The target is a GSKIP domain-containing protein from Bacteroidota.

Target sequence: MRVVKEIPHFRFKITVFSWNNKYIIKIEDAHLEQSFKIDSTEVAGLDELEAMLTEDFLLSVLKRFSEMGKDFADSYRNRYANLNKS

Starting minibinder sequence: QQALSEAEEERIIRILERIIRILQRIQEAMERERARLAREARASGAGAEEAAERLEIADSFYFILLRIMDIVSEILFEFRRRLERRRRQQQ

Predicted structure:
Amino acid sequence: MRVVKEIPHFRFKITVFSWNNKYIIKIEDAHLEQSFKIDSTEVAGLDELEAMLTEDFLLSVLKRFSEMGKDFADSYRNRYANLNKS
Amino acid sequence: QQALSEAEEERIIRILERIIRILQRIQEAMERERARLAREARASGAGAEEAAERLEIADSFYFILLRIMDIVSEILFEFRRRLERRRRQQQ
Repeated sequence: MRVVKEIPHFRFKITVFSWNNKYIIKIEDAHLEQSFKIDSTEVAGLDELEAMLTEDFLLSVLKRFSEMGKDFADSYRNRYANLNKS
Repeated sequence: QQALSEAEEERIIRILERIIRILQRIQEAMERERARLAREARASGAGAEEAAERLEIADSFYFILLRIMDIVSEILFEFRRRLERRRRQQQ
């Protein structure tokens, strides 16, 4: 609903939204994205929320994007074979 | 056994960040070319089969680029974690 912060990063576009008593952290890498929601009462504020975005956490995010990207690429490459099976 | 200074780690980080930006620009250019080839491959007419073949080649290079970006990014994450840990230990 409303952007409350954009967090700079060397690889990802990171945007924090506030919506319906939740913070939503959207992390984008090219055509893929991951979203994480947390109730606004579970953190004292944006500083505490940003403290969750550690280098270790973001490396884990990268690993999920790599898996997502591979799976999506495999699905894309196999589309011709899948059409011909019909 | 030569440990890197903080200044050397910072320089390596800046170089890797520049490399990531370059790879991202290449990625964007390849996405545009892949989109063009996909349109030509779907069109009726001469050249559609050649465009489909070129698209398969372009797809292979594109996914290799993404793999390289992931590898460079993982190295950069490691250097950033090392620098962060060094600065905490100095406080």

All structures and binding outcomes described here are computed, not measured.

Per the model, E28R probably does not alter affinity for the target. Neither glutamate nor arginine at this position in the binder's first helix makes a lasting target contact, which may be why the charge reversal goes unnoticed. The starting design remains the reference.

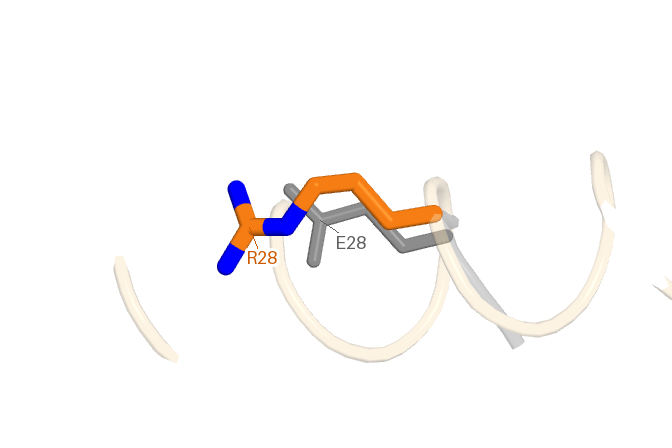
Close-up of E28R, with the old side chain gray and the new one orange; target residues, blue in close-ups, are too distant to be drawn here. Dashes in these pictures mark polar contacts in a single prediction; the text goes by what most predictions agree on, which may be fewer bonds.

The L76W/E84Y mutant's predicted affinity is maintained. On the binder's second helix, Trp76 rests against target Phe10, as leucine does, and also reaches target Glu55. Binder Glu84 only grazes Glu55, and Tyr84 finds no regular partner. Nearby contacts are both gained and lost, and neither edit is kept.

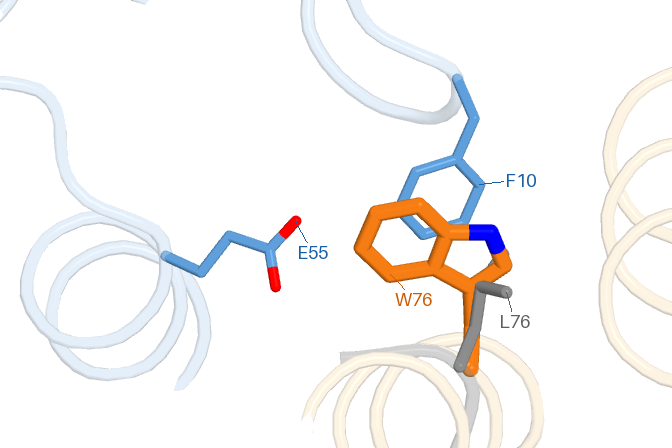
L76W with target Phe10 and Glu55.

For the L55Y mutant, the modelled affinity holds steady. On the second helix, Leu55 only brushes target Tyr76, whereas the new tyrosine lies against it, and binder Asp59 gains a salt bridge to target Arg77. Extra contact on this patch seems to count for little, and the reference stands.

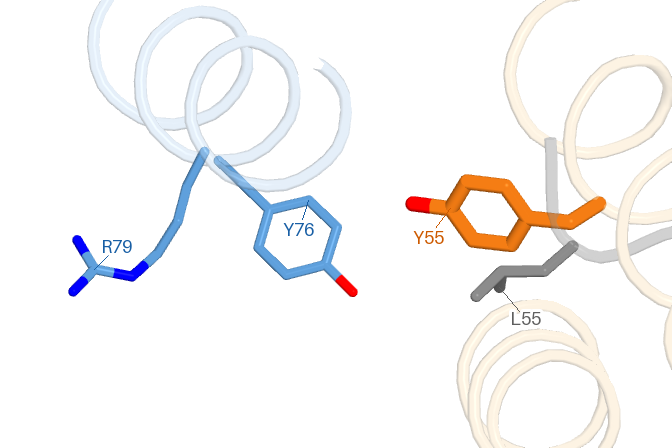
L55Y with target Tyr76 and Arg79.

Computation for E17Q/L76Y gives essentially unaltered binding. Gln17, on the binder's first helix, engages target Phe10 more fully than glutamate does, while binder Tyr76 preserves leucine's contact with that ring. Binder Gln24 shifts its hydrogen bond from the backbone of target Arg11 to that of Phe10. Neither edit is retained.

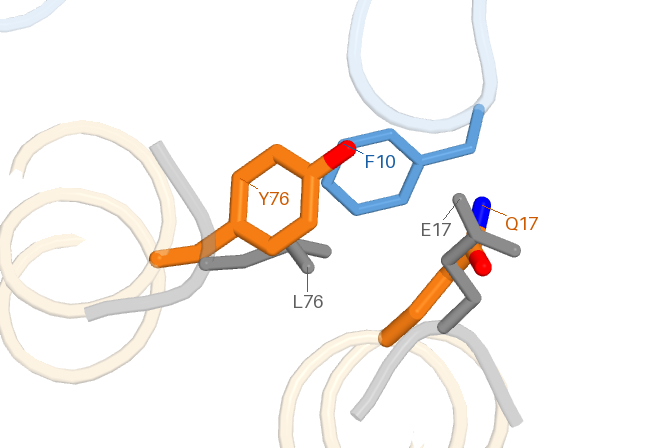
E17Q/L76Y with target Phe10.

According to the model, F77Y probably lowers affinity sharply. Phe77, on the binder's second helix, nestles between target loop residues His9 and Phe10 and the target's helical Leu58, Leu59 and Leu62. Tyr77 touches only target Glu55 and Leu59. This largely nonpolar pocket presumably accommodates the added hydroxyl poorly, and the reference keeps phenylalanine.

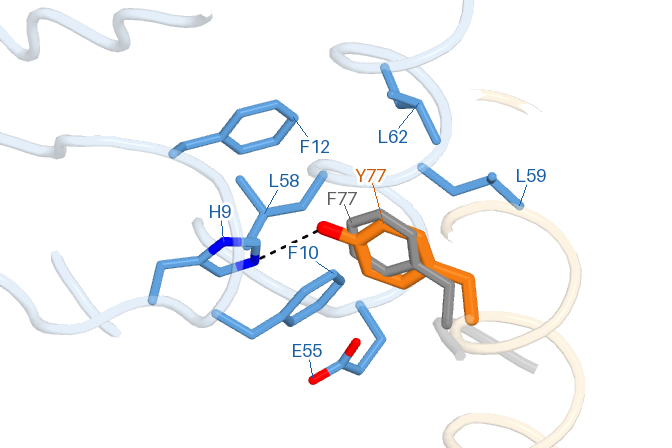
F77Y with target His9, Phe10, Phe12, Glu55, Leu58, Leu59 and Leu62.

The I20F/F77L mutant's predicted affinity decreases greatly. Phe20, on the binder's first helix, keeps isoleucine's contact with target Phe10 and adds Arg11, while binder Gln24 loses its hydrogen bond to the Arg11 backbone. Binder Leu77 stays in the pocket but no longer reaches target His9. Poorer filling is a plausible cause, although this mutant does not separate the edits. Both are dropped.

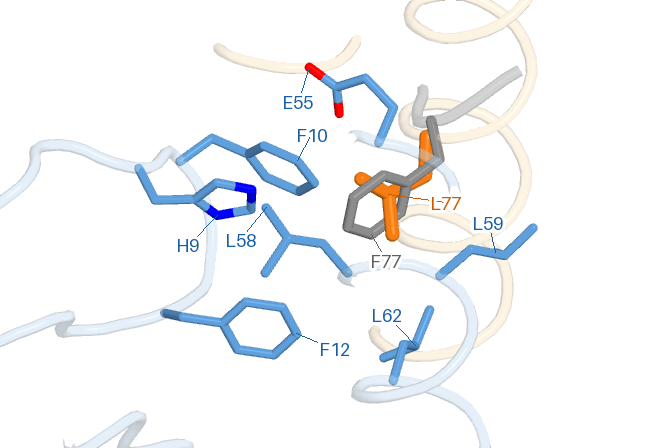
F77L with target residues including His9, Phe10, Leu58, Leu59 and Leu62.

For the Q24E/F77N mutant, the computed affinity declines steeply. The model cannot place this binder reliably, so its contacts are unknown. Putting a small polar amide in place of the Phe77 ring would be expected to sacrifice hydrophobic packing, but the new charge at binder position 24, beside the target backbone, may also contribute. The reference is unchanged.

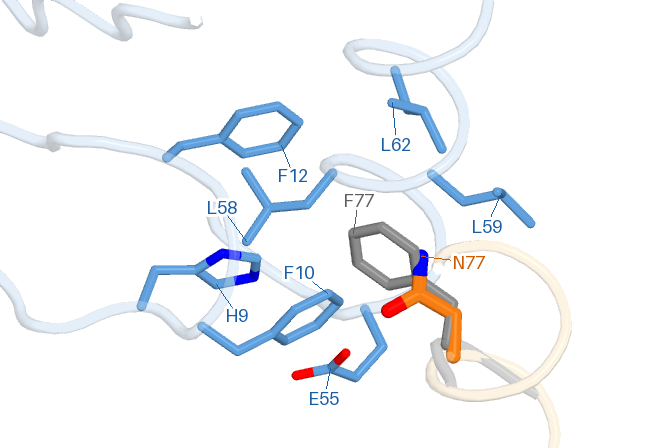
F77N, laid onto the earlier design's pose, with target residues including Phe10, Leu58, Leu59 and Leu62.

The calculation for R81I indicates tighter binding. On the binder's second helix, Arg81 lies along target Glu55 and Leu59 and forms a salt bridge with target Asp56. Ile81 gives up the bridge but fits against the same residues. A compact hydrophobic side chain may suit the rim of the pocket better than a long, flexible, charged one. This mutant becomes the reference.

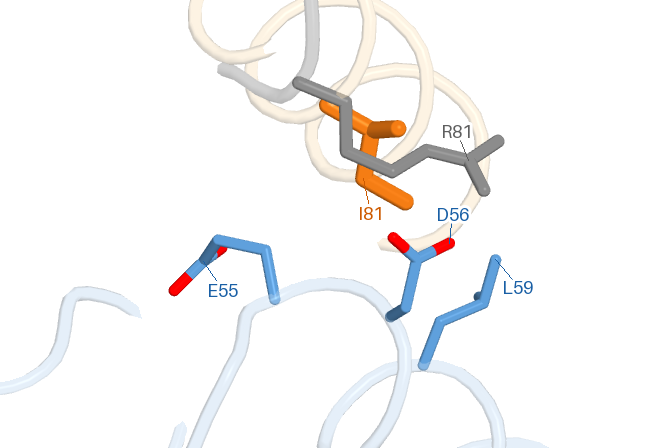
R81I with target Glu55, Asp56 and Leu59.

Per the model, S73T probably lowers affinity. Ser73, on the binder's second helix, hydrogen-bonds to target Arg11 and sits against both Arg11 and Leu62. Threonine keeps these interactions and adds target Phe10, while binder Phe77 loses touch with target Glu55. The extra methyl may crowd a snug site, though the contacts do not establish this. Serine stays.

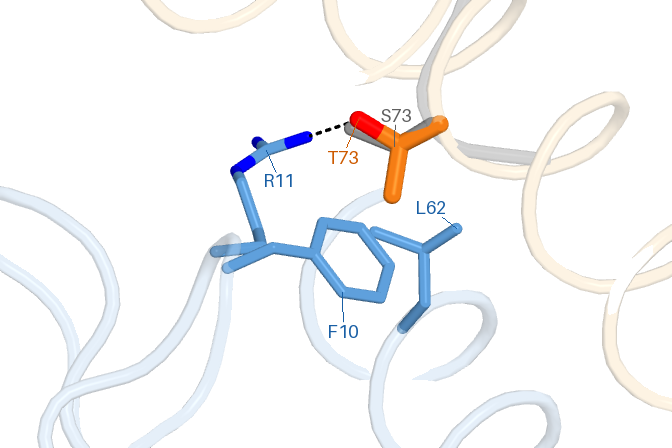
S73T with target Phe10, Arg11 and Leu62.

The I20V mutant's modelled affinity is maintained. Valine still meets target Phe10, so the additional carbon of isoleucine appears dispensable. The edit is not carried forward.

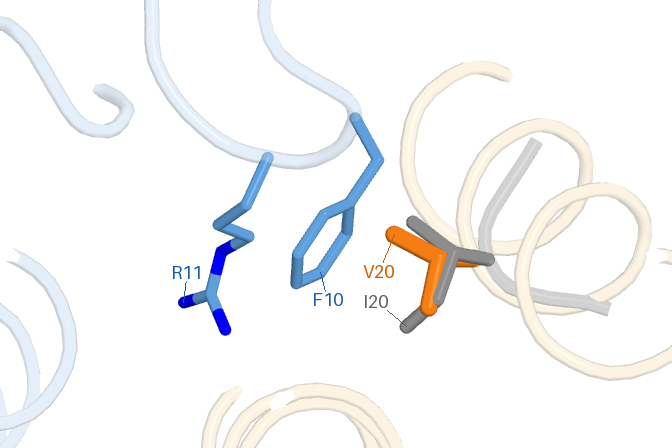
I20V with target Phe10 and Arg11.

For the Y62H/F77Y mutant, the predicted affinity falls far below that of the reference. Binder position 62, on the second helix, skims target Ala30 and His31 as tyrosine, and only His31 as histidine. Binder Tyr77 here retains much of the pocket and hydrogen-bonds to target His9, but loses target Phe12. Given its effect alone, F77Y is the likelier cause, and a partner for its hydroxyl apparently does not compensate. Neither edit is kept.

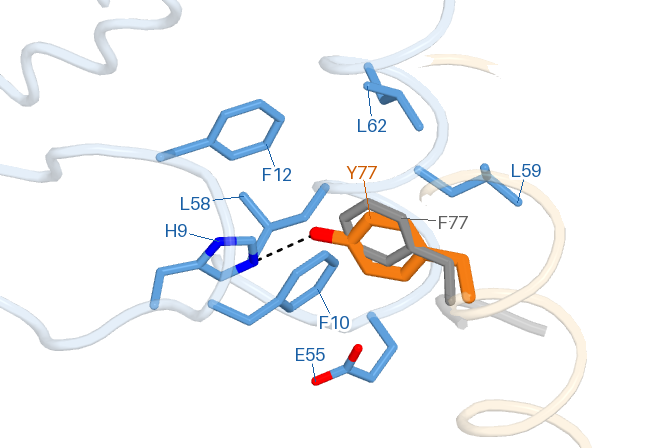
F77Y with target residues including His9, Phe10, Phe12 and Leu62.

Computation for Q27R/E84R gives tighter binding. On the binder's first helix, Arg27 settles against target Ala30, which glutamine scarcely reaches. On the second, Glu84 lies near the like-charged target Asp56, whereas Arg84 leans on target Glu55. Relief of repulsion and added loop contact are both plausible explanations, and neither edit is tested alone. Both join R81I in the new reference.

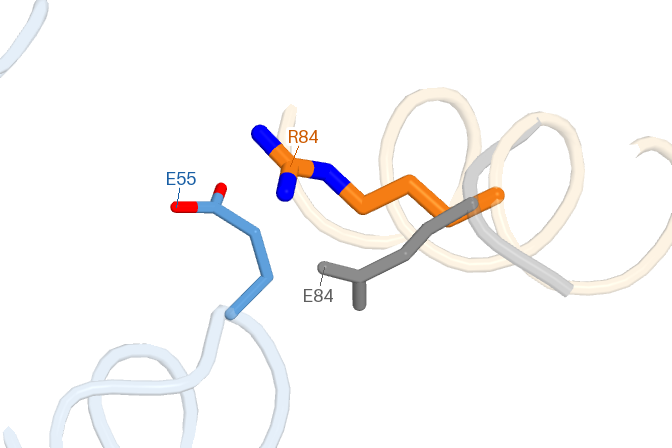
E84R with target Glu55.

According to the model, F77L probably causes a large loss of affinity. Leucine keeps target Phe10, Glu55, Leu59 and Leu62 but loses His9, Phe12 and Leu58. With the edit now isolated, hydrophobicity alone seems insufficient: the pocket appears to need the reach and flat shape of the phenyl ring. The reference stands.

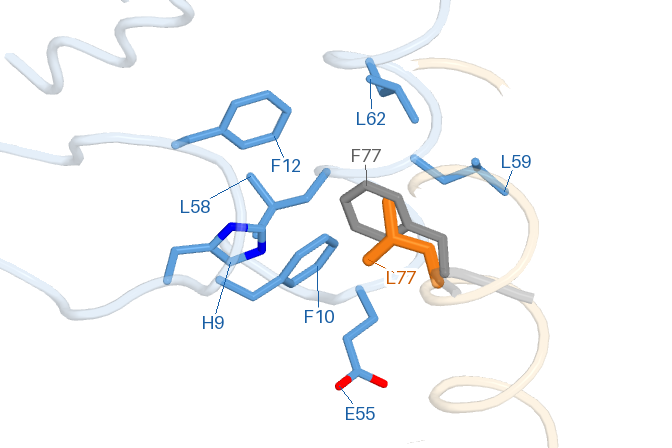
F77L with target residues including His9, Phe10, Phe12 and Leu58.

The R88A mutant's predicted affinity is about the same. Near the end of the binder's second helix, neither side chain engages the target consistently. Binder Arg84 loses its contact with target Glu55 at no evident cost, suggesting that this contact is not essential. The edit is not adopted.

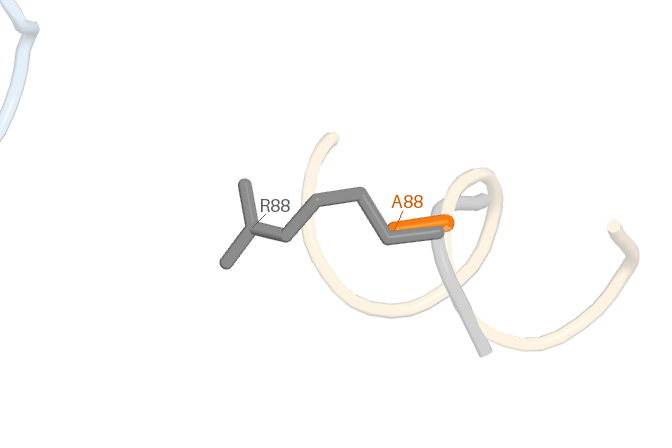
R88A, with no target residue near enough to draw.

For the L23S/L66V mutant, the computed affinity holds steady. Binder positions 23 and 66, on the first and second helices respectively, have no persistent target contact before or after. Binder Asp59 and Phe63 let go of target Tyr76, again suggesting that this target residue matters little. The reference is unchanged.

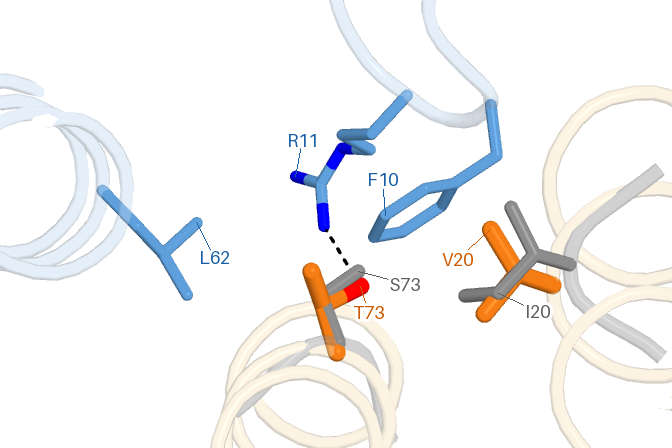
I20V/S73T with target Phe10, Arg11 and Leu62.

The calculation for I20V/S73T, a mutant that comes just before L23S/L66V in the series and shares its reference, indicates weaker binding. Binder Val20 only grazes target Phe10 and Arg11, while Thr73 keeps serine's contacts and again adds Phe10. Since I20V alone is neutral and S73T alone is unfavorable, threonine is the likelier cause. Neither edit is kept.

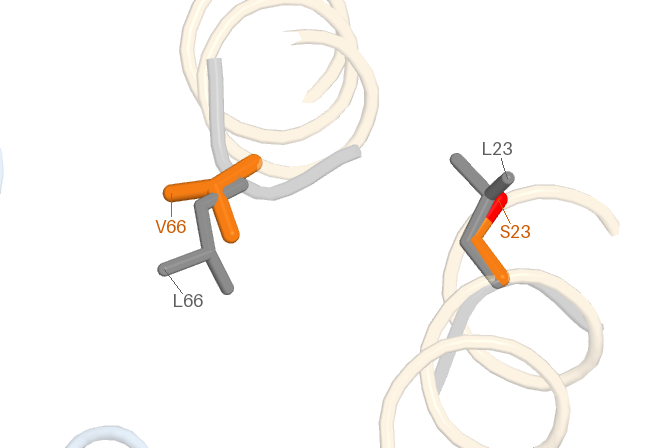
L23S/L66V, with no target residue near enough to draw.

Per the model, I20V/F77L probably lowers affinity. Binder Val20 stays against target Phe10, but Leu77 holds only target Phe10, Leu59 and Leu62, consistent with an underfilled pocket. The contacts do not explain why the loss is milder than with F77L alone. Both edits are dropped.

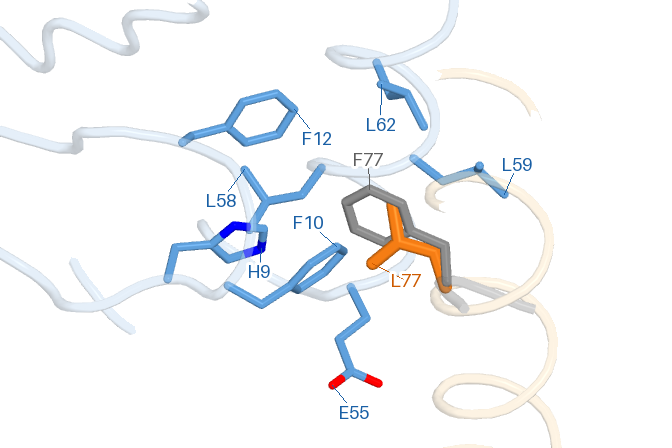
F77L with target residues including Phe10, Leu59 and Leu62.

The best design overall is Q27R/R81I/E84R, which has a confidently modelled interface and is predicted to bind far better than the starting design.

Final sequence: QQALSEAEEERIIRILERIIRILQRIREAMERERARLAREARASGAGAEEAAERLEIADSFYFILLRIMDIVSEILFEFRIRLRRRRRQQQ

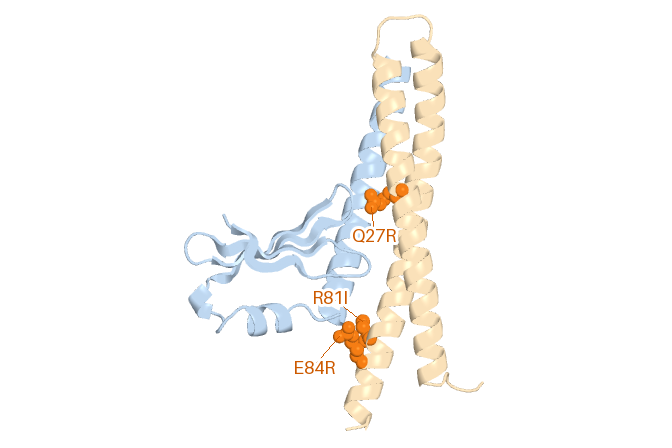
The final complex, with the target pale blue, the binder pale orange and the side chains changed by Q27R/R81I/E84R as orange spheres.

The predictions favor a binder anchored by Phe77 in the pocket formed by target His9, Phe10, Phe12, Leu58, Leu59 and Leu62. Tyrosine and leucine are to be avoided there, and probably asparagine, which is tried only alongside another edit. Binder position 73 favors serine over threonine for its hydrogen bond to target Arg11. That arginine also forms a salt bridge with binder Asp70, whose contribution is untested. Binder positions 20 and 76, against target Phe10, appear more tolerant, accepting valine and larger aromatics respectively.

Beside target Glu55 and Asp56, the model prefers isoleucine to arginine at binder position 81, even at the cost of a salt bridge. It also favors, as a pair, arginine in place of the acidic binder residue 84 and arginine at position 27 against target Ala30. Added packing around target Tyr76 and the edits tried away from the interface bring no predicted gain.